Q: What is the target, and where does the binder sit?

A: It is a salutaridine reductase-like protein from flowering plants, possibly just one domain. The site spans strands, neighboring helices and loops. The structures are computed, and every effect described comes from a model's assessment of the interface, not from measurement.

Q: The target sequence is: MAETIESPTVATKRCAVVTGANKGIGLEICRQLASKGVLVVLTARDEKKGLQAVENLKATGLCNVIFHQLDVMDPSSIASLGDFVKSHFGKLDILVTLFYWNQRFTT

The starting 71-residue minibinder is: QPYFGGPGGLITIFENLKDLEDAEKKYEEFVKYYLEREDLSKKEKKEFKKAVKKNKKKFKQFKKLIKLVNN

Predicted structure:
């Protein structure tokens, strides 16, 4: 429907948001996505750790990564991220997040 | 595609609102199944319900995010 309006600007590069991505599996997913040419918005609740993670990725030659602070449980934080992604990239193609539901079985 | 049966949790990749809505439906079905288990203690069900409440809020927030950006 509105795909033509969005395609010329964003069709040349996909945009991903990765939550909790300052370390661990989220960070590795950011690395893999960026290495494939995806524009990655690395998000974390802790701004300092998130900025450091982005700088570490850039130091390895990956330039398609930027940081945006996010608390997934805070509606105003979600809205701030949405406004940022819309104004800078025009679309969100990939959302990577963690769902936890089985804490006891891992002990 | 989302997977909700693994140990510790699941990393979920969504490419559109339909994928997220489909994952939410499958999650709700899993929740019903899990809460009907007779081999779980009251404490275990209580802990699971806390995770369900948090995950339901996450689904709501991510639907809002996708609608805000792509709409």
């Amino acid at each position: 429907m509105a795909e033509t309006i969005e395609s010329p600007t964003v069709a040349t590069k996909r945009c991903a948001v990765v939550t909790g991505a300052n370390k661990g599996i989220g960070l590795e997913i950011c690395r893999q996505l960026a290495s494939k040419g995806v524009l990655v918005v690395l998000t974390a609740r802790d701004e300092k750790k998130g900025l450091q993670a982005v700088e570490n990725l850039k130091a390895t030659g990956l330039c398609n990564v930027i940081f945006h602070q996010l608390d997934v449980m805070d509606p105003s934080s979600i809205a701030s991220l949405g406004d940022f992604v819309k104004s800078h990239f025009g679309k969100l193609d990939i959302l990577v997040t963690l769902f936890y539901w089985n804490q006891r079985f891992t002990t | 595609q989302p997977y909700f049966g693994g140990p510790g949790g699941l990393i979920t990749i969504f490419e559109n609102l339909k994928d997220l809505e489909d994952a939410e439906k499958k999650y709700e079905e899993f929740v019903k199944y899990y809460l009907e288990r007779e081999d779980l203690s009251k404490k275990e069900k209580k802990e699971f319900k806390k995770a369900v409440k948090k995950n339901k809020k996450k689904f709501k927030q991510f639907k809002k995010l996708i609608k805000l950006v792509n709409n």

How do they meet?

A: The binder's second strand pairs with the target strand running through Leu95, Thr97 and Phe99. Its second helix lies across that strand and the target's Val72 to Leu92 region.

Q: What does G6W+L10I do to the binder?

A: Gly6 grazes target Trp101 and Asn102, while Leu10 pairs with Phe99 and rests on Trp101. Predicted binding is about the same. Trp6 finds no lasting partner, and Ile10 loses Trp101 but keeps the backbone pairing, which may matter more.

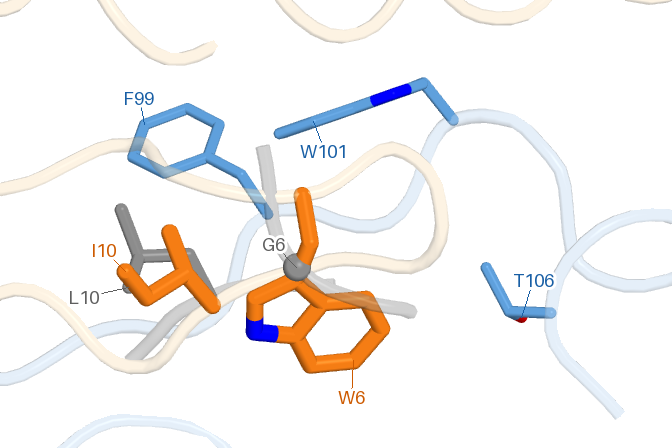
L10I and G6W near target Phe99, Trp101 and Thr106, with old side chains gray, new ones orange and target residues blue. Only one of the repeated predictions is pictured each time, with dashes for its possible hydrogen bonds; a bond that most other predictions lack is treated as absent in the text.

Q: And E15H+E44I?

A: Glu15 forms a salt bridge with target Arg14; Glu44 has no steady partner. The modelled interface holds level. His15 only brushes target Leu92 to Ile94, and Ile44 meets Phe105. Either the bridge matters little or the changes offset each other.

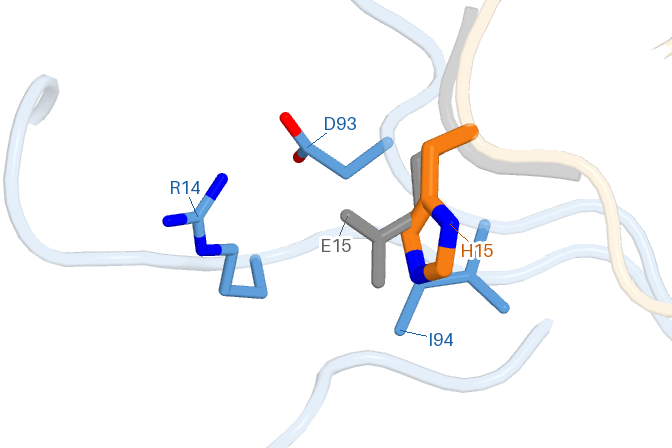
E15H with target Arg14, Asp93 and Ile94.

Q: What about Q61K, where glutamine lies against target Pro75 and Ile78?

A: It is predicted to bind worse. Lys61 also reaches target Val72 and Met73, but binder Lys57 loses its hydrogen bond to Met73, and binder Ile13 leaves Val96. A positive charge may suit this largely nonpolar patch poorly.

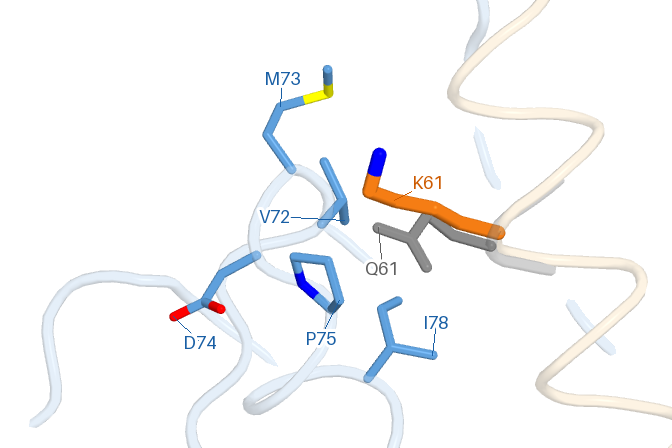
Q61K beside target Val72, Met73, Pro75 and Ile78.

Q: How does P7L+E15R fare?

A: Pro7 touches target Phe105, and Glu15 bridges to Arg14. The pair is predicted to be harmless. Leu7 has no stable contact and Arg15 barely reaches target Leu92 and Asp93, again suggesting that the salt bridge is dispensable.

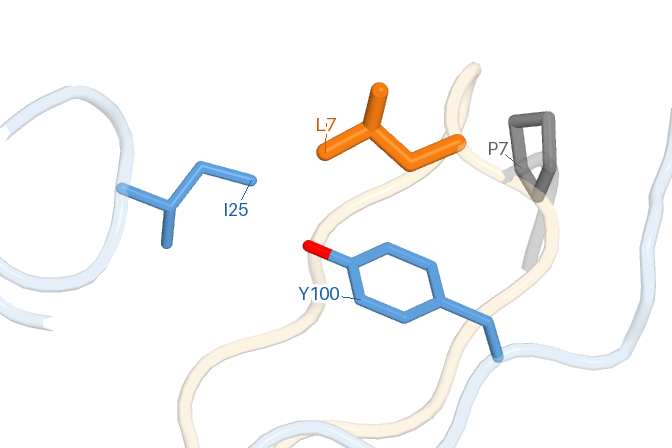
P7L with target Ile25 and Tyr100, the old binder overlaid on the new pose.

Q: What happens with F62Y?

A: Phe62 nestles among target Thr19, Val72, Leu95, Thr97 and Phe99. The modelled interface improves, making this the best design so far. Tyr62 keeps those neighbors, while binder Thr12 gains a hydrogen bond to Thr97, Gln61 gains one to Val72's backbone, and Lys57 loses its bond to Met73. A hydroxyl plausibly suits a pocket partly lined by threonines.

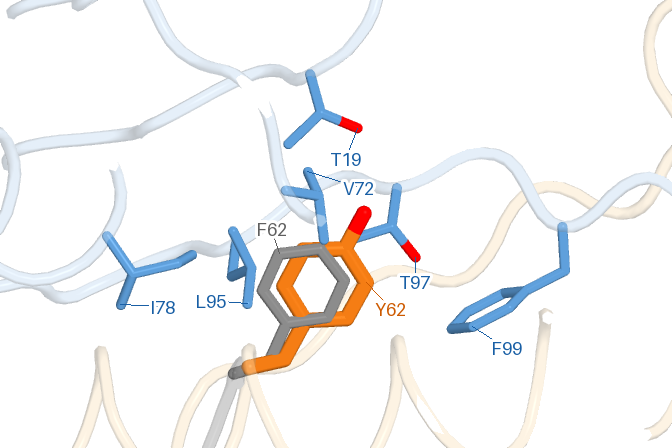
F62Y among target Thr19, Val72, Leu95, Thr97 and Phe99.

Q: With Tyr62 carried forward, what does F48Y+L65F do?

A: Phe48 contacts target Trp101, and Leu65 contacts Leu81 and Leu92. This variant is a poorer predicted binder. Tyr48 stays on Trp101 and Phe65 reaches further, to Ile78, Gly82 and Leu95, but binder Gln61 loses Pro75 and Val69 loses Lys86. The larger ring may displace the helix, though neither mutation is isolated.

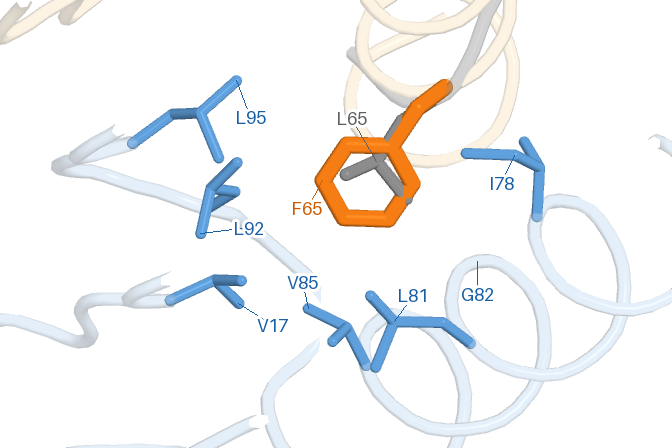
L65F with target Ile78, Leu81, Gly82, Leu92 and Leu95.

Q: And G5N, at a loop glycine with no steady target contact?

A: The prediction hardly moves. Asn5 also finds no partner, and binder Pro7 slips off target Phe105 at no apparent cost.

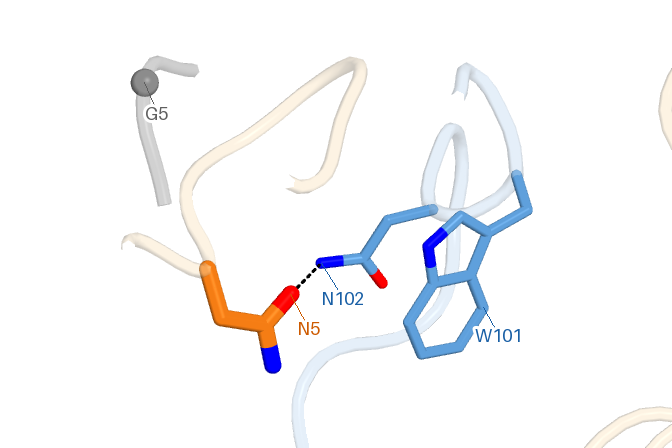
G5N near target Trp101 and Asn102, the old binder overlaid on the new pose.

Q: What about A51S, where alanine rests on target Trp101?

A: Predicted binding stays level. Serine keeps that contact and hydrogen-bonds to Trp101's backbone, while binder Pro7 loses Phe105. The new bond may merely replace one to water.

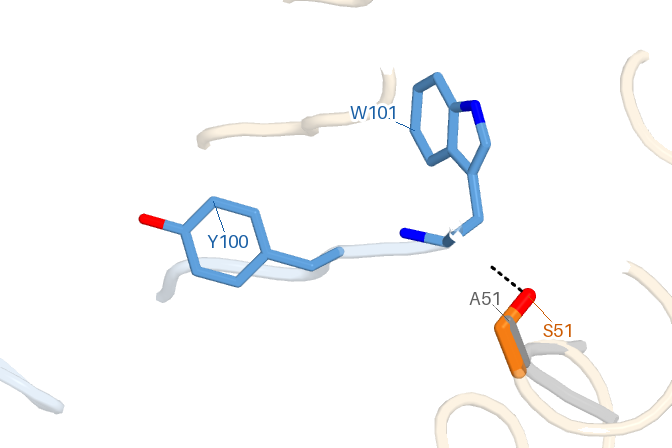
A51S beside target Tyr100 and Trp101.

Q: What comes of K64G?

A: Lys64 leans on target Ile78. Removing its side chain is predicted to be harmless. Gly64 has no lasting contact, so that interaction is probably peripheral.

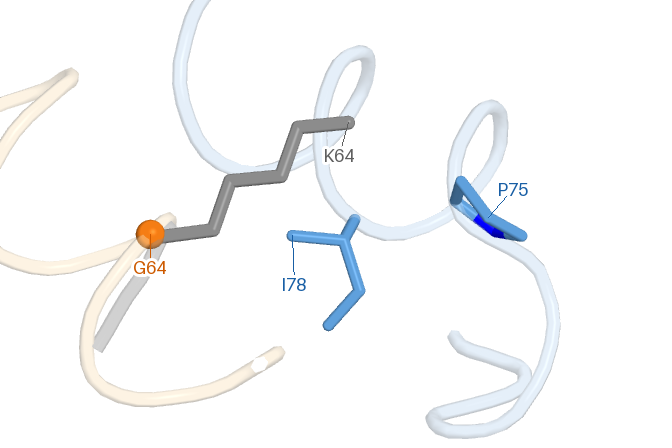
K64G near target Pro75 and Ile78.

Q: And F59Y?

A: Phe59 packs against target Phe99. The modelled interaction gets weaker. Tyr59 still meets Phe99 and binder Tyr27 gains Trp101, but binder Thr12 loses its side-chain bond to Thr97. Perhaps the hydroxyl fits this aromatic environment poorly.

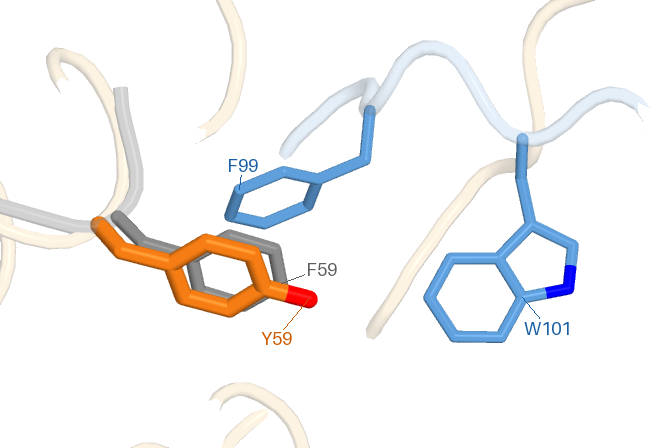
F59Y with target Phe99 and Trp101.

Q: How does Y3I+Q61T turn out?

A: Tyr3 grazes target Trp101; Gln61 bonds to Val72's backbone and packs against Val72, Pro75 and Ile78. The modelled interface deteriorates sharply. Ile3 has no steady partner, and Thr61 keeps the bond but packs only against Ile78. Binder Tyr62 replaces Thr12 in the side-chain bond to target Thr97. A short, branched residue at 61 may cover the patch badly, but Y3I could share the blame.

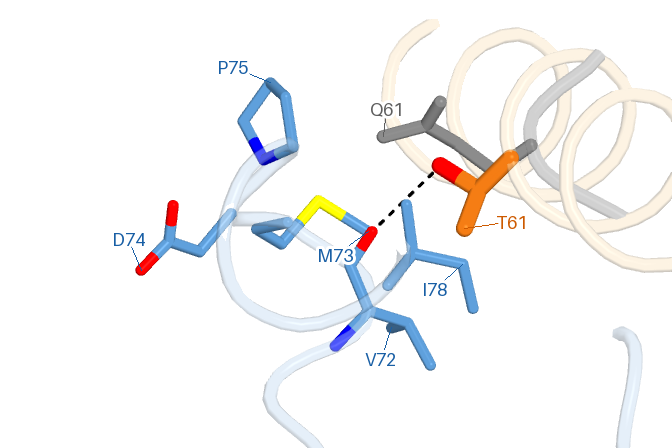
Q61T beside target Val72, Pro75 and Ile78.

Q: What does T12G do?

A: Thr12 bonds to target Thr97 through both backbone and side chain, and touches Phe99. The variant is predicted to bind better and becomes the best design so far. Gly12 keeps only the backbone pairing. Binder Phe30, Tyr34 and Phe48 now gather on target Phe105, as Pro7 leaves it and Phe48 leaves Trp101. Removing the side chain may free room for the chains to settle differently.

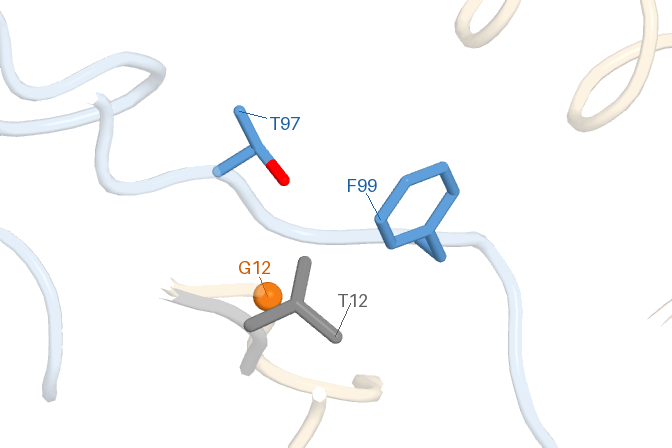
T12G with target Thr97 and Phe99.

Q: With Tyr62 and Gly12 in place, what about E44Q+L68V?

A: Glu44 now forms a salt bridge with target Arg104, and Leu68 touches Ala79. Together the mutations are predicted to be harmful. Gln44 loses the bridge, Val68 shifts to Gly82, and binder Phe30 leaves Phe105. The lost charge or valine's poorer helix preference could be responsible.

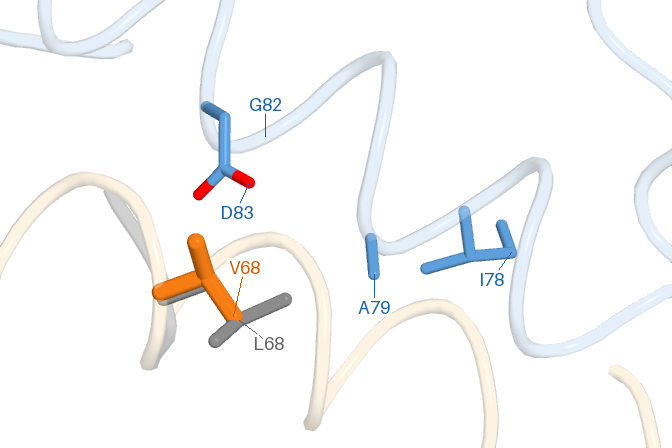
L68V near target Ile78, Ala79 and Gly82.

Q: And P2F, at a proline without a stable target partner?

A: The modelled interaction is about as strong as before. Phe2 reaches target Phe99, and binder Phe48 and Ala51 meet Trp101, but the aromatic cluster on Phe105 disperses. Gains and losses seem to balance.

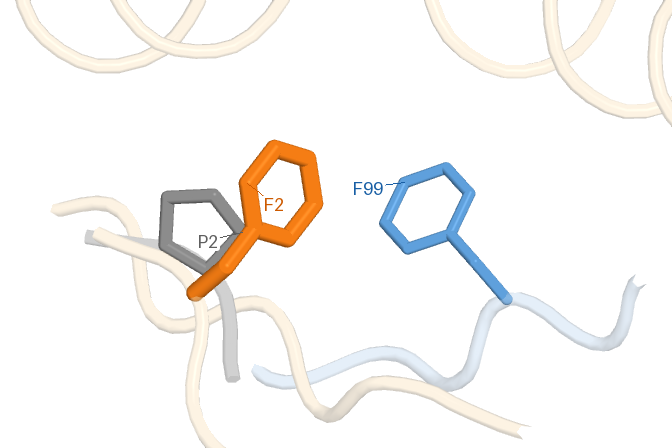
P2F beside target Phe99.

Q: What does G5N do now that Gly12 is present?

A: Gly5 still lacks a steady contact, and predicted binding is again essentially unchanged. Asn5 does not engage the target either.

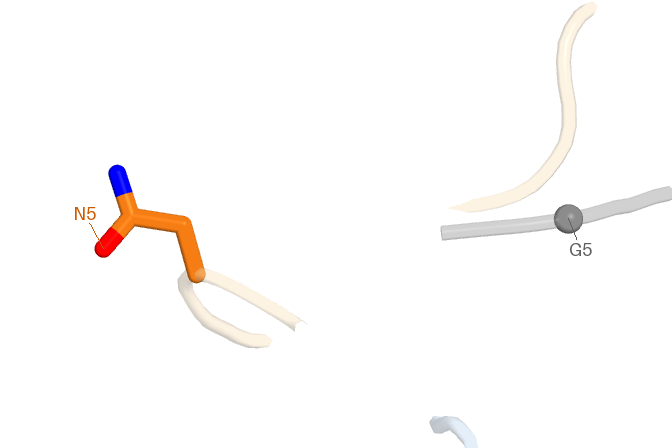
G5N with the old binder overlaid on the new pose and no target residue close enough to draw.

Q: What about F48Q, where phenylalanine sits on target Phe105?

A: The result is a poorer predicted binder. Gln48 turns to target Trp101 and Asn102, binder Ala51 loses Phe105, and binder Lys54 and Lys58 lose Tyr100. The ring probably helps hold this aromatic stretch of the target in place.

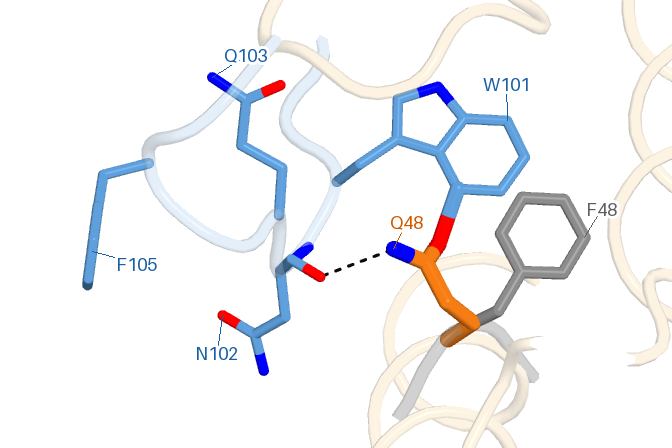
F48Q with target Trp101, Asn102 and Phe105.

Q: And G8A?

A: Gly8 lightly brushes target Phe99 and Trp101. The mutation is predicted to be harmless. Ala8 only grazes Trp101, so its methyl group apparently adds little.

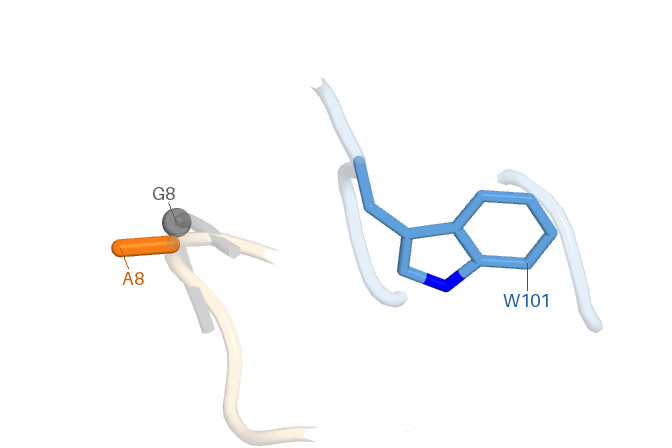
G8A near target Trp101.

Q: What happens with G5N+I11L?

A: Gly5 has no regular partner, and Ile11 contacts target Ile25 and Leu98. The modelled interface improves, and both mutations are kept. Asn5 hydrogen-bonds to target Thr106, Leu11 trades Ile25 for Ile29 while keeping Leu98, and binder Glu44 loses its bridge to Arg104. G5N alone is neutral, which points toward leucine's different shape, but I11L is never tried alone and the two may cooperate.

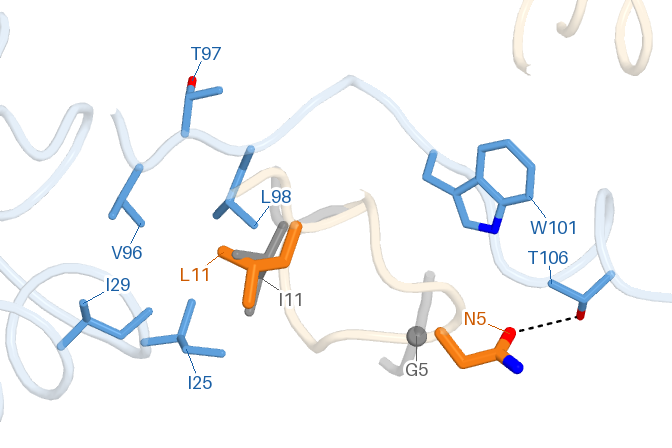
I11L and G5N with target Ile25, Ile29, Leu98 and Thr106.

Q: Which design is best overall?

A: The one carrying G5N+I11L+T12G+F62Y. It is predicted to bind far better than the start, with a confidently modelled interface in which Tyr62 hydrogen-bonds to target Thr97.

Its sequence is: QPYFNGPGGLLGIFENLKDLEDAEKKYEEFVKYYLEREDLSKKEKKEFKKAVKKNKKKFKQYKKLIKLVNN

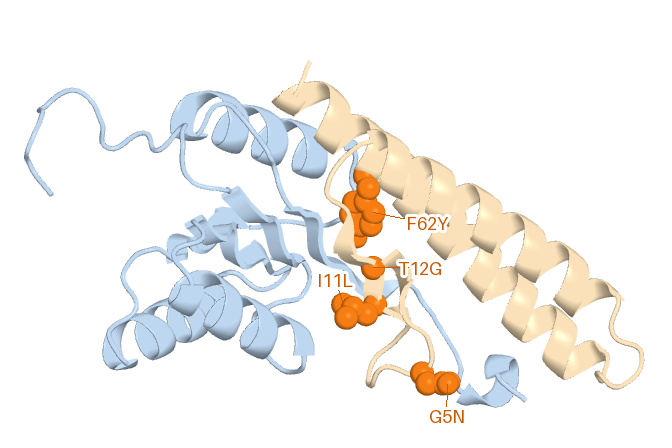
The final complex, with the target pale blue, the binder pale orange and side chains that differ from the start as orange spheres.

Q: What does this target want from a binder?

A: The predictions favor a strand whose residues 10, 12 and 14 pair by backbone with target Phe99, Thr97 and Leu95. They prefer glycine to threonine at 12 and, alongside Asn5, leucine at 11.

On the binder's helix, they favor tyrosine at 62 in the partly polar pocket, phenylalanine at 59 against target Phe99 and at 48 against Phe105, and glutamine at 61 across Val72, Pro75 and Ile78. Binder Leu65, Leu68 and Val69 provide aliphatic packing farther along.

They disfavor lysine at 61, tyrosine at 59 and glutamine at 48. Threonine at 61, phenylalanine at 65 and valine at 68 are suspect, though seen only in paired mutations. Binder positions 6 to 8, 15 and 64 appear tolerant, and extra contacts alone do not reliably improve predicted binding.